The target was a BEACH domain-containing protein, possibly a single domain of it, with the sequence: MQTLTDNRLDFHQKLEFVWDETFLTGKTYFQPPSNIKLEYPCMVYEPSGIENRNADNEPYRRNFRYSVKVISKSPLHPVIDRLLNFKYCTYDRHYVADGLNHDVFTIYN

The starting binder was an antibody Fv with heavy-chain and light-chain variable domains: VH: QVQLVQSGAEVKKPGASVKVSCKASGYTFTDYTIHWVRQAPGQRLEWMGDIYVIADVTGYNQKFKGRVTITRDTSASTAYMELSSLRSEDTAVYYCARGKGGRLDSWGQGTLVTVSS VL: DIVMTQSPLSLPVTPGEPASISCRSRQSLLLSNGINPLAWYLQKPGQSPQLLIYKASNRFSGVPDRFSGSGSGTDFTLKISRVEAEDVGVYYCFQLLQLPYTFGGGTKLEIK

A model of the two together, with the target as the first chain:
């Protein structure tokens, strides 16, 4: 069964792929401390849950839920489109704070 | 030497499905994206979709709307493109291409799929 | 879909003379970081396409320096400073800004 650390590193790599395929130079932050000055555009993500699927009274597989925020000075439609192609992705909301666009997703990995 | 070798030509009837394979060699298969591009006779190249091999994340051209499925088998260093509900206008040469940062820098030899009644 | 329009459709050229191929996108391809995700491919007769230029102006490894790409936003140009017989084929521009990625209609380069 995949550990949380292994799943997170795999997921981080998938998010880095989004930057590569959209030609955008962005930063990917896992649970950054509140005192870190973020560079934009960026993705900020954190774990938001773990879901087990069972077979024969044992976990069949483990689904790790992440909250992902895309934060940018200008709209990043190519990034949003690629994230929406993730197999288990929900686009939760968009908002503007401090002049920055925030696009929020729930993605299972 | 980077090489992409595709499965052989196919003749299909309308309504059938086709699955084209693309076997990679000479590089680390999981480090690259595989793209699928087709070309109907006398027509421009048309992008169908891609797969980021290590992550199993796909992107599709909505024109094909659920008729195309791109997959891979990392143990066989092989990507696949399956096109269902075939129509005569799907007659084309189908190419796979290796990509990194959007550069399609190595292409398979092409697979002719002919759809006729 | 981003429509890519190429001109001319056919370009007969005398060997040794220059050639210029235009590609126009219906919307700007320019990203906020200054990159234009536009590529140029050559498909020689009976062959698979081959990459020439990426990011509008970057020559791919092994491509002769007589090939150059330029342009930004909506207007892009591929130039061949001295056409050789081996340059015959169809040239395609290709945008990678957003899905679906799209090719131009092609420009057929022919020897007069």
């Amino acid at each position: 069964m995949q550990t949380l650390t292994d799943n997170r590193l795999d997921f981080h790599q998938k998010l880095e792929f989004v930057w590569d395929e959209t030609f955008l130079t962005g930063k990917t932050y896992f649970q950054p401390p509140s005192n870190i000055k973020l560079e934009y555009p960026c993705m900020v993500y954190e774990p938001s849950g773990i879901e087990n699927r069972n077979a024969d009274n044992e976990p069949y597989r483990r689904n790790f839920r992440y909250s992902v925020k895309v934060i940018s000075k200008s709209p990043l439609h190519p990034v949003i489109d690629r994230l929406l192609n993730f197999k288990y992705c929900t686009y939760d909301r968009h908002y503007v704070a401090d002049g920055l666009n925030h696009d929020v997703f729930t993605i299972y990995n | 030497q980077v090489q992409l070798v595709q499965s052989g030509a196919e003749v299909k009837k309308p309504g059938a499905s086709v699955k084209v394979s693309c076997k990679a060699s000479g590089y680390t298969f999981t480090d690259y994206t595989i793209h699928w591009v087709r070309q109907a006779p006398g027509q421009r190249l048309e992008w169908m979709g891609d797969i980021y091999v290590i992550a199993d994340v796909t992107g599709y051209n909505q024109k094909f709307k659920g008729r195309v499925t791109i997959t891979r088998d990392t143990s066989a260093s092989t990507a696949y493109m399956e096109l269902s509900s075939l129509r005569s206008e799907d007659t084309a040469v189908y190419y796979c291409a290796r990509g990194k940062g959007g550069r399609l820098d190595s292409w398979g030899q092409g697979t002719l799929v002919t759809v006729s009644s | 879909d981003i429509v890519m329009t190429q001109s001319p459709l056919s370009l007969p050229v005398t060997p040794g003379e220059p050639a210029s191929i235009s590609c126009r996108s219906r919307q700007s391809l320019l990203l906020s970081n200054g990159i234009n995700p536009l590529a140029w491919y050559l498909q020689k007769p009976g062959q698979s396409p081959q990459l020439l230029i990426y990011k509008a102006s970057n020559r791919f490894s092994g491509v002769p320096d007589r090939f150059s790409g330029s342009g930004s936003g909506t207007d892009f140009t591929l130039k061949i400073s001295r056409v050789e017989a081996e340059d015959v084929g169809v040239y395609y521009c290709f945008q990678l800004l957003q899905l679906p990625y799209t090719f131009g209609g092609g420009t057929k380069l022919e020897i007069k």

The site on the target comprised a helical stretch from Gln13 to Thr22, the adjoining loop residues Phe23 to Thr25, the helical residues Pro78, Arg82 and Asn85, and the loop residues Phe86 and Lys87. Antibody residues are numbered sequentially along each chain. Every structure and binding outcome described here was computed, and none was measured.

In the starting model, heavy-chain CDR-H2 lay against target Lys14, Phe17, Asn85 and Phe86, while several light-chain residues surrounded target Phe23. Target Arg82 interacted with both chains. Each round edited the best design so far, the incumbent, and was compared with it.

Round 1 made the heavy-chain edit D50Q in CDR-H2, which scored below the incumbent. Asp50 had formed a salt bridge with target Arg82 while lying close to the like charge of target Glu21. A neutral glutamine would relieve that repulsion but also give up the ion pair. The variant could not be placed confidently on the target, suggesting that the attraction mattered more.

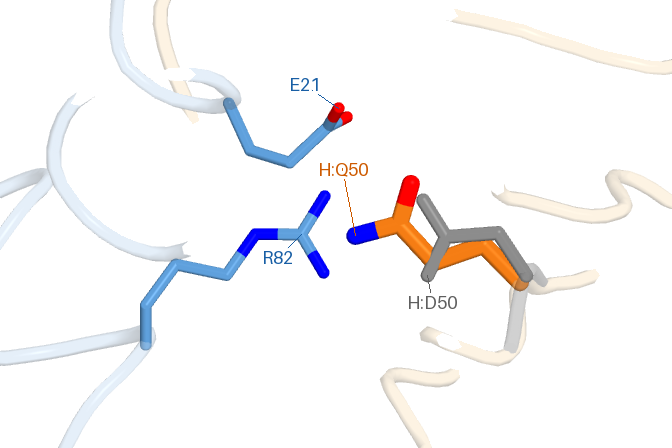
Heavy-chain D50Q is laid onto the earlier design's pose near target Glu21 and Arg82, with the old side chain in gray, the new one in orange and target residues in blue. Here and below, any dashes link polar atoms that lie close in one sampled model; the description keeps to bonds found in a majority of the models.

In round 2, heavy-chain D50T came out behind in the prediction. Threonine is short and can form hydrogen bonds, but it has no charge to pair with target Arg82. No reliable binding geometry emerged, and the lost salt bridge was again a plausible cause.

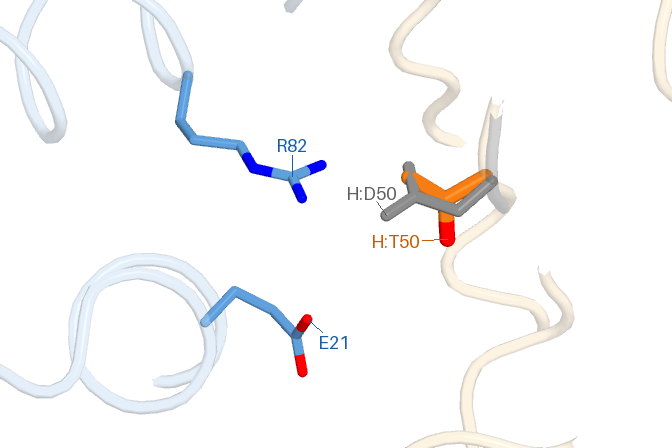
Heavy-chain D50T is overlaid on the earlier design's pose beside target Glu21 and Arg82.

Round 3 tested heavy-chain V57R, also in CDR-H2, and the edit was computed to be unfavorable. Val57 had rested against target Phe86, a nonpolar contact suited to a compact side chain. With arginine, the placement of the antibody became uncertain. A long cation may have been hard to accommodate beside the ring, on a surface that already carried the positive charges of target Lys14 and Arg82.

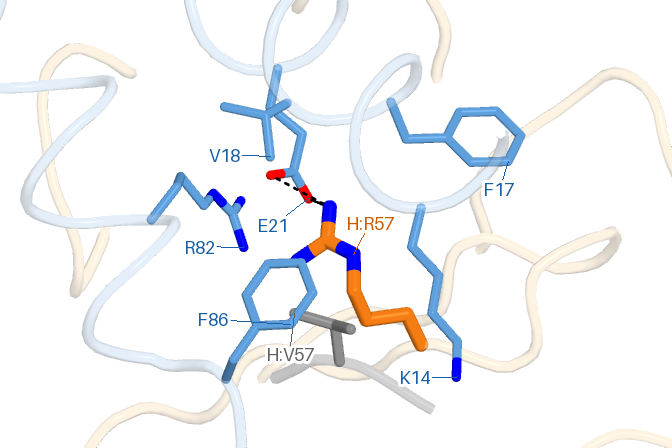
Heavy-chain V57R is shown with target Lys14, Phe17, Val18, Glu21, Arg82 and Phe86.

Heavy-chain D50E, in round 4, scored below the incumbent. Glutamate kept the negative charge that Asp50 had offered target Arg82, yet it gave no dependable model of the complex. Charge alone was therefore not enough. The extra methylene may have carried the carboxylate out of position for Arg82 or closer to target Glu21.

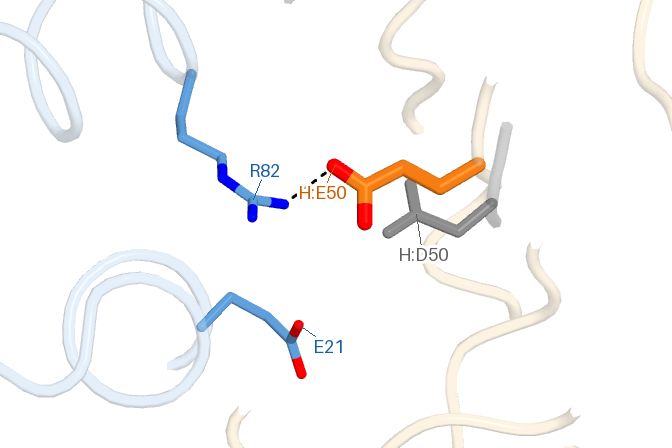
Heavy-chain D50E is shown beside target Glu21 and Arg82.

Round 5 introduced heavy-chain T58Y in CDR-H2, which came out ahead in the prediction and became the incumbent. Thr58 had made a backbone hydrogen bond to target Asn85, whereas Tyr58 only grazed that residue in the new model. These contacts did not explain the gain.

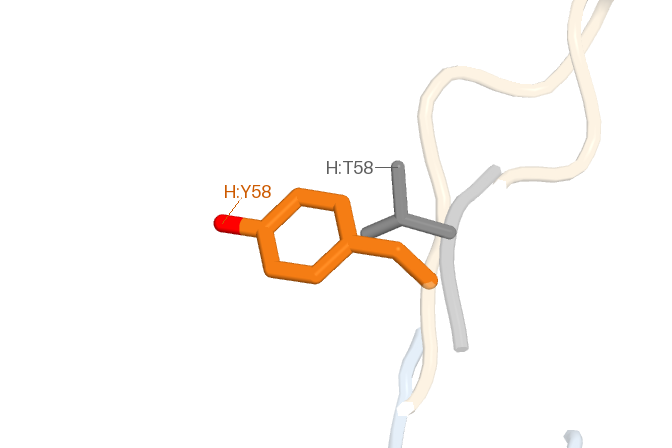
Heavy-chain T58Y is shown with no target residue close enough to be drawn.

Round 6 combined heavy-chain H35R and D50Y with light-chain S32N, and the variant scored far below the incumbent. His35 in CDR-H1 had only brushed target Glu21, and Ser32 in CDR-L1 had been similarly marginal to target Ser74. Asp50 had held the salt bridge to target Arg82. No trustworthy pose was found for the variant. Losing Asp50 fitted the earlier results, and two bulkier heavy-chain residues may have crowded the interface, but the effects of the three edits could not be separated.

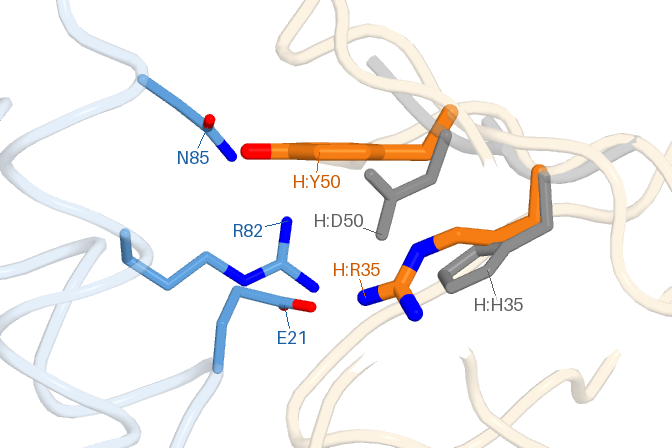
Heavy-chain D50Y and H35R are laid onto the earlier design's pose near target Glu21, Arg82 and Asn85.

In round 7, heavy-chain G102I in CDR-H3 was computed to be strongly unfavorable. Gly102 had made only glancing contact with target Glu21 and Phe23. Isoleucine might in principle have added nonpolar contact with the ring, but the complex was no longer predicted with confidence. The position may have lacked room for a side chain, or the loop may have needed backbone angles that glycine adopts most easily.

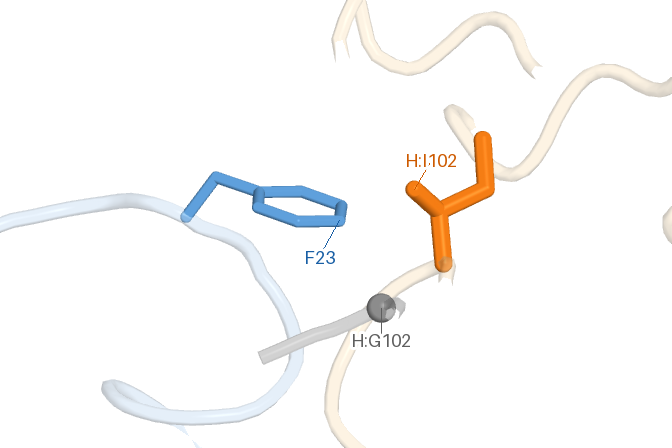
Heavy-chain G102I is shown next to target Phe23.

The round 8 edit, heavy-chain A55D in CDR-H2, came out far behind in the prediction. Ala55 had sat against target Lys14. Although aspartate is complementary in charge to lysine, the variant had no well-defined position on the target. A close fit that suited a methyl group may have forced the carboxylate to shed water without reaching the lysine's amino group.

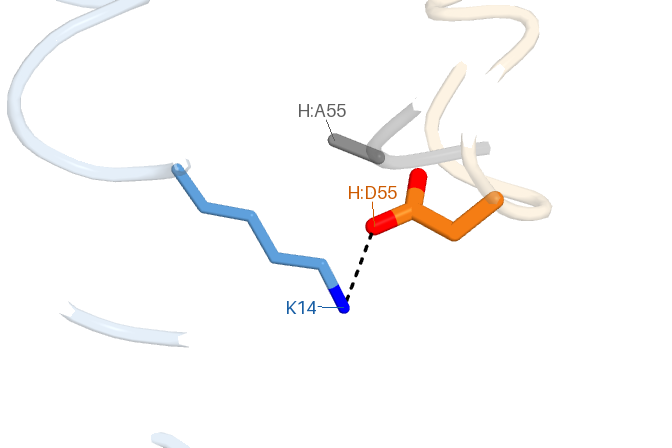
Heavy-chain A55D is shown next to target Lys14.

Round 9 made heavy-chain T33V in CDR-H1, which scored above the incumbent and was carried forward. Thr33 had scarcely reached target Phe17 and Glu21, whereas Val33 packed against both. Valine has nearly the shape of threonine, with a methyl in place of the hydroxyl. The gain probably came from a better nonpolar match to the phenyl ring and the aliphatic part of the glutamate, at little cost in space.

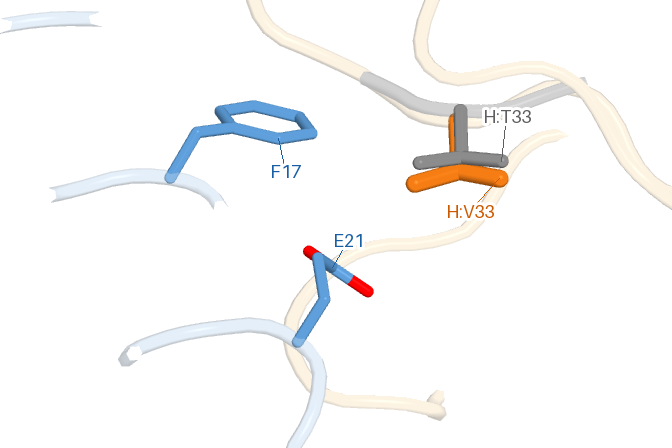
Heavy-chain T33V is shown with target Phe17 and Glu21.

Heavy-chain Y58N, in round 10, was computed to be favorable and was retained. In the incumbent's model, Tyr58 by then made the backbone hydrogen bond to target Asn85, and Asn58 kept it. That shared bond did not account for the difference. A small amide may have suited the polar surroundings near target Lys87, although this would not explain why tyrosine had outscored threonine.

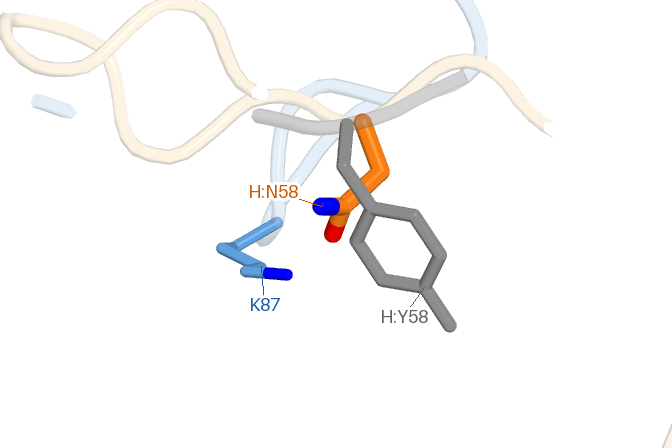
Heavy-chain Y58N is shown near target Lys87.

In round 11, heavy-chain K100N in CDR-H3 scored far below the incumbent. Lys100 had been in only slight contact with target Glu21, yet the asparagine variant yielded no convincing complex. So small a contact did not explain the size of the loss. The lysine may have supplied longer-range attraction to this acidic part of the target or supported the shape of the loop.

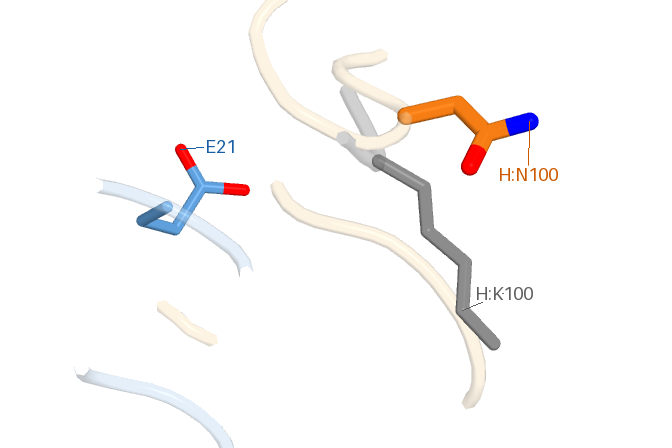
Heavy-chain K100N is shown near target Glu21.

Round 12 tested light-chain P37F in CDR-L1, and it came out far behind in the prediction. Pro37 had been part of the cluster enclosing target Phe23. With phenylalanine there, the antibody could not be positioned reliably. The larger ring probably competed for the space occupied by Phe23, and the loop may also have missed the backbone restraint of proline.

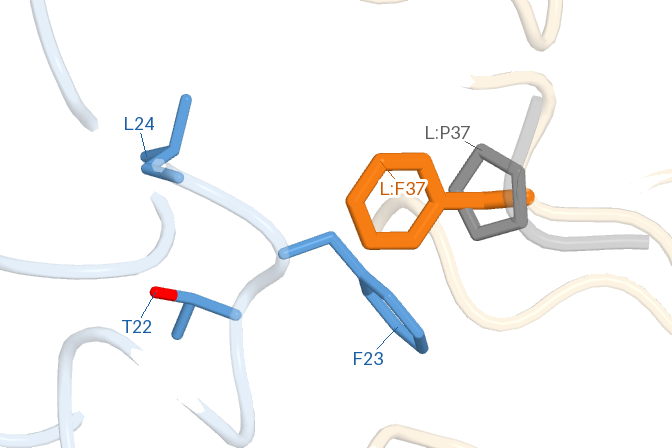
Light-chain P37F is overlaid on the earlier design's pose with target Thr22, Phe23 and Leu24.

Round 13 combined heavy-chain Y52F, I54L and N58T, all in CDR-H2, and the set was computed to be unfavorable. Tyr52 had packed against target Phe17, Val18, Glu21 and Arg82 and had hydrogen-bonded to Arg82. Phe52, lacking the hydroxyl, lost that bond and the Val18 contact. Leu54 kept the contacts of Ile54 with target Gln13 and Lys14 but no longer met Phe17. Thr58 preserved the backbone bond to target Asn85. Any of the three edits could have contributed, including the return to threonine, which had fared poorly at position 58 before.

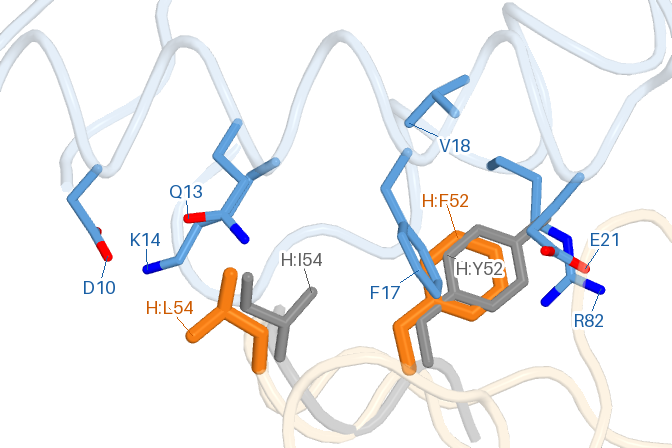
Heavy-chain Y52F and I54L are shown with target residues including Gln13, Lys14, Phe17, Val18, Glu21 and Arg82.

Light-chain L31F in CDR-L1, the round 14 edit, scored far below the incumbent. Leu31 had lain against target Phe23. Phenylalanine offered a possible ring-to-ring contact, but the predicted binding mode became uncertain. As at light-chain position 37, a rigid aromatic group may have been too bulky for the space around Phe23.

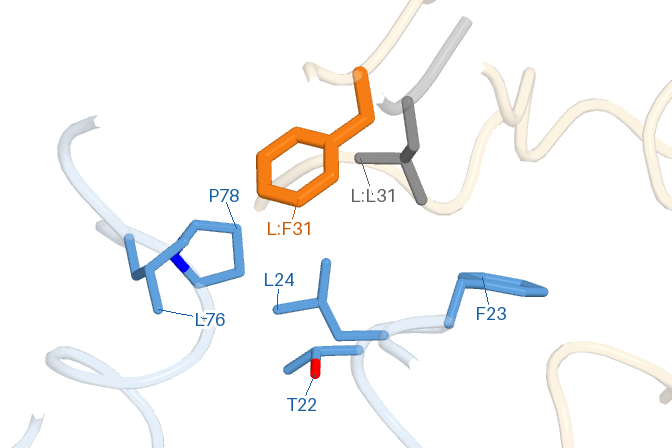
Light-chain L31F is shown with target Thr22, Phe23, Leu24, Leu76 and Pro78.

Round 15 brought together heavy-chain D31E, V57A and G101K, and the variant came out ahead in the prediction, becoming the incumbent. In CDR-H1, Glu31 only skimmed target Phe17, as Asp31 had. Ala57 retained the contact with target Phe86 but lost the one Val57 had been making with target Asn85. In CDR-H3, Lys101 kept the backbone hydrogen bond from Gly101 to target Glu21 and added packing against target Asp20, placing a positive charge by an acidic patch. The unedited light-chain Leu99 also gained contact with target Arg82. The lysine was chemically plausible as a contributor, but no edit was tested alone and the gain belonged to the set.

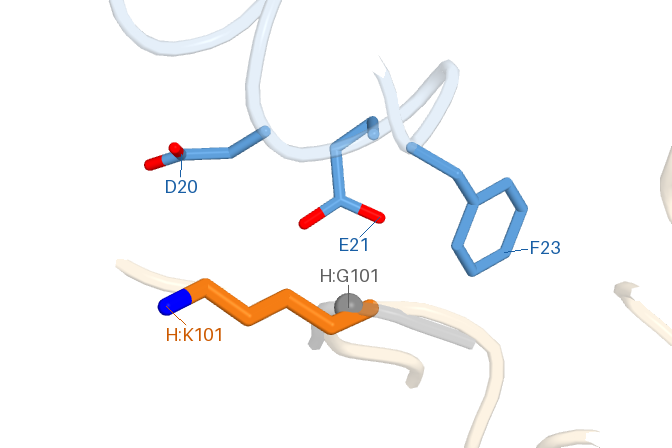
Heavy-chain G101K is shown with target Asp20, Glu21 and Phe23.

In round 16, heavy-chain G102W was computed to be strongly unfavorable. Gly102 had still been at the fringe of target Glu21 and Phe23, and tryptophan left the complex without a credible pose. Together with the isoleucine result, this suggested that the sparse contacts of the glycine did not signal a cavity to be filled.

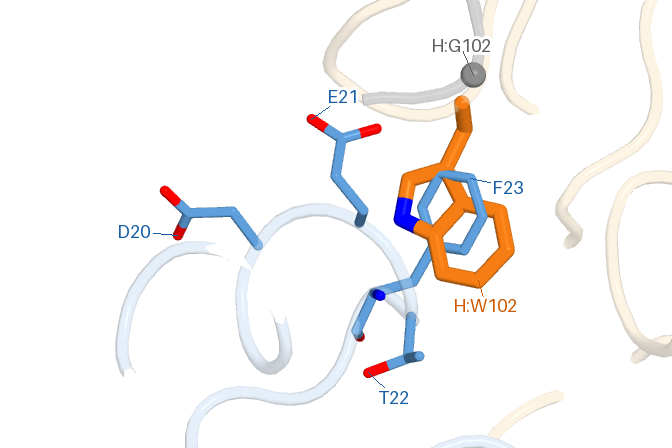
Heavy-chain G102W is laid onto the earlier design's pose with target Asp20, Glu21, Thr22 and Phe23.

The best design overall was the round 15 variant: VH: QVQLVQSGAEVKKPGASVKVSCKASGYTFTEYVIHWVRQAPGQRLEWMGDIYVIADANGYNQKFKGRVTITRDTSASTAYMELSSLRSEDTAVYYCARGKKGRLDSWGQGTLVTVSS VL: DIVMTQSPLSLPVTPGEPASISCRSRQSLLLSNGINPLAWYLQKPGQSPQLLIYKASNRFSGVPDRFSGSGSGTDFTLKISRVEAEDVGVYYCFQLLQLPYTFGGGTKLEIK

It carried heavy-chain D31E, T33V, V57A, T58N and G101K, with the light chain unchanged. It scored far above the starting design, and its interface was predicted with confidence. In that model, heavy-chain Asn58 also hydrogen-bonded to target Lys87, heavy-chain Asp56 packed against the same lysine, and heavy-chain Ala55 reached target Phe86 as well as Lys14.

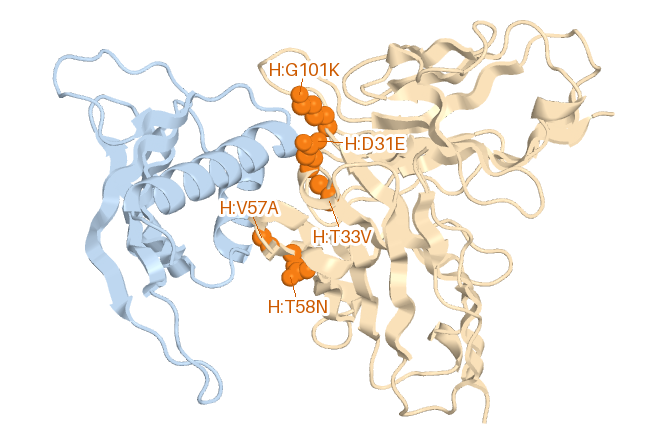
The final complex is shown with the target in pale blue, the binder in pale orange and the side chains that differ from the start as orange spheres.

Overall, the predictions favored a binder that engaged target Arg82 precisely and fitted closely around target Phe17 and Phe23. At Arg82, they favored aspartate at heavy-chain position 50, alongside hydrogen bonds from heavy-chain Tyr52 and light-chain Tyr101. Phe17 was best served by nonpolar packing from heavy-chain Val33, Tyr52 and Ile54, although only the valine was tested alone. Phe23 was held by light-chain Leu31, Ile35, Pro37, Lys55 and Leu96, with light-chain Asn33 bonding to its backbone.

Around these anchors, the predictions favored small nonpolar residues at heavy-chain positions 55 and 57, facing target Lys14 and Phe86, and asparagine at heavy-chain position 58, by target Asn85 and Lys87. Near target Asp20 and Glu21, they favored keeping heavy-chain Lys100 and Gly102 and, less certainly, adding Lys101. They disfavored neutralizing or lengthening heavy-chain Asp50, placing aspartate at heavy-chain position 55 or arginine at 57, adding bulk at heavy-chain position 102, and putting aromatic rings at light-chain positions 31 and 37.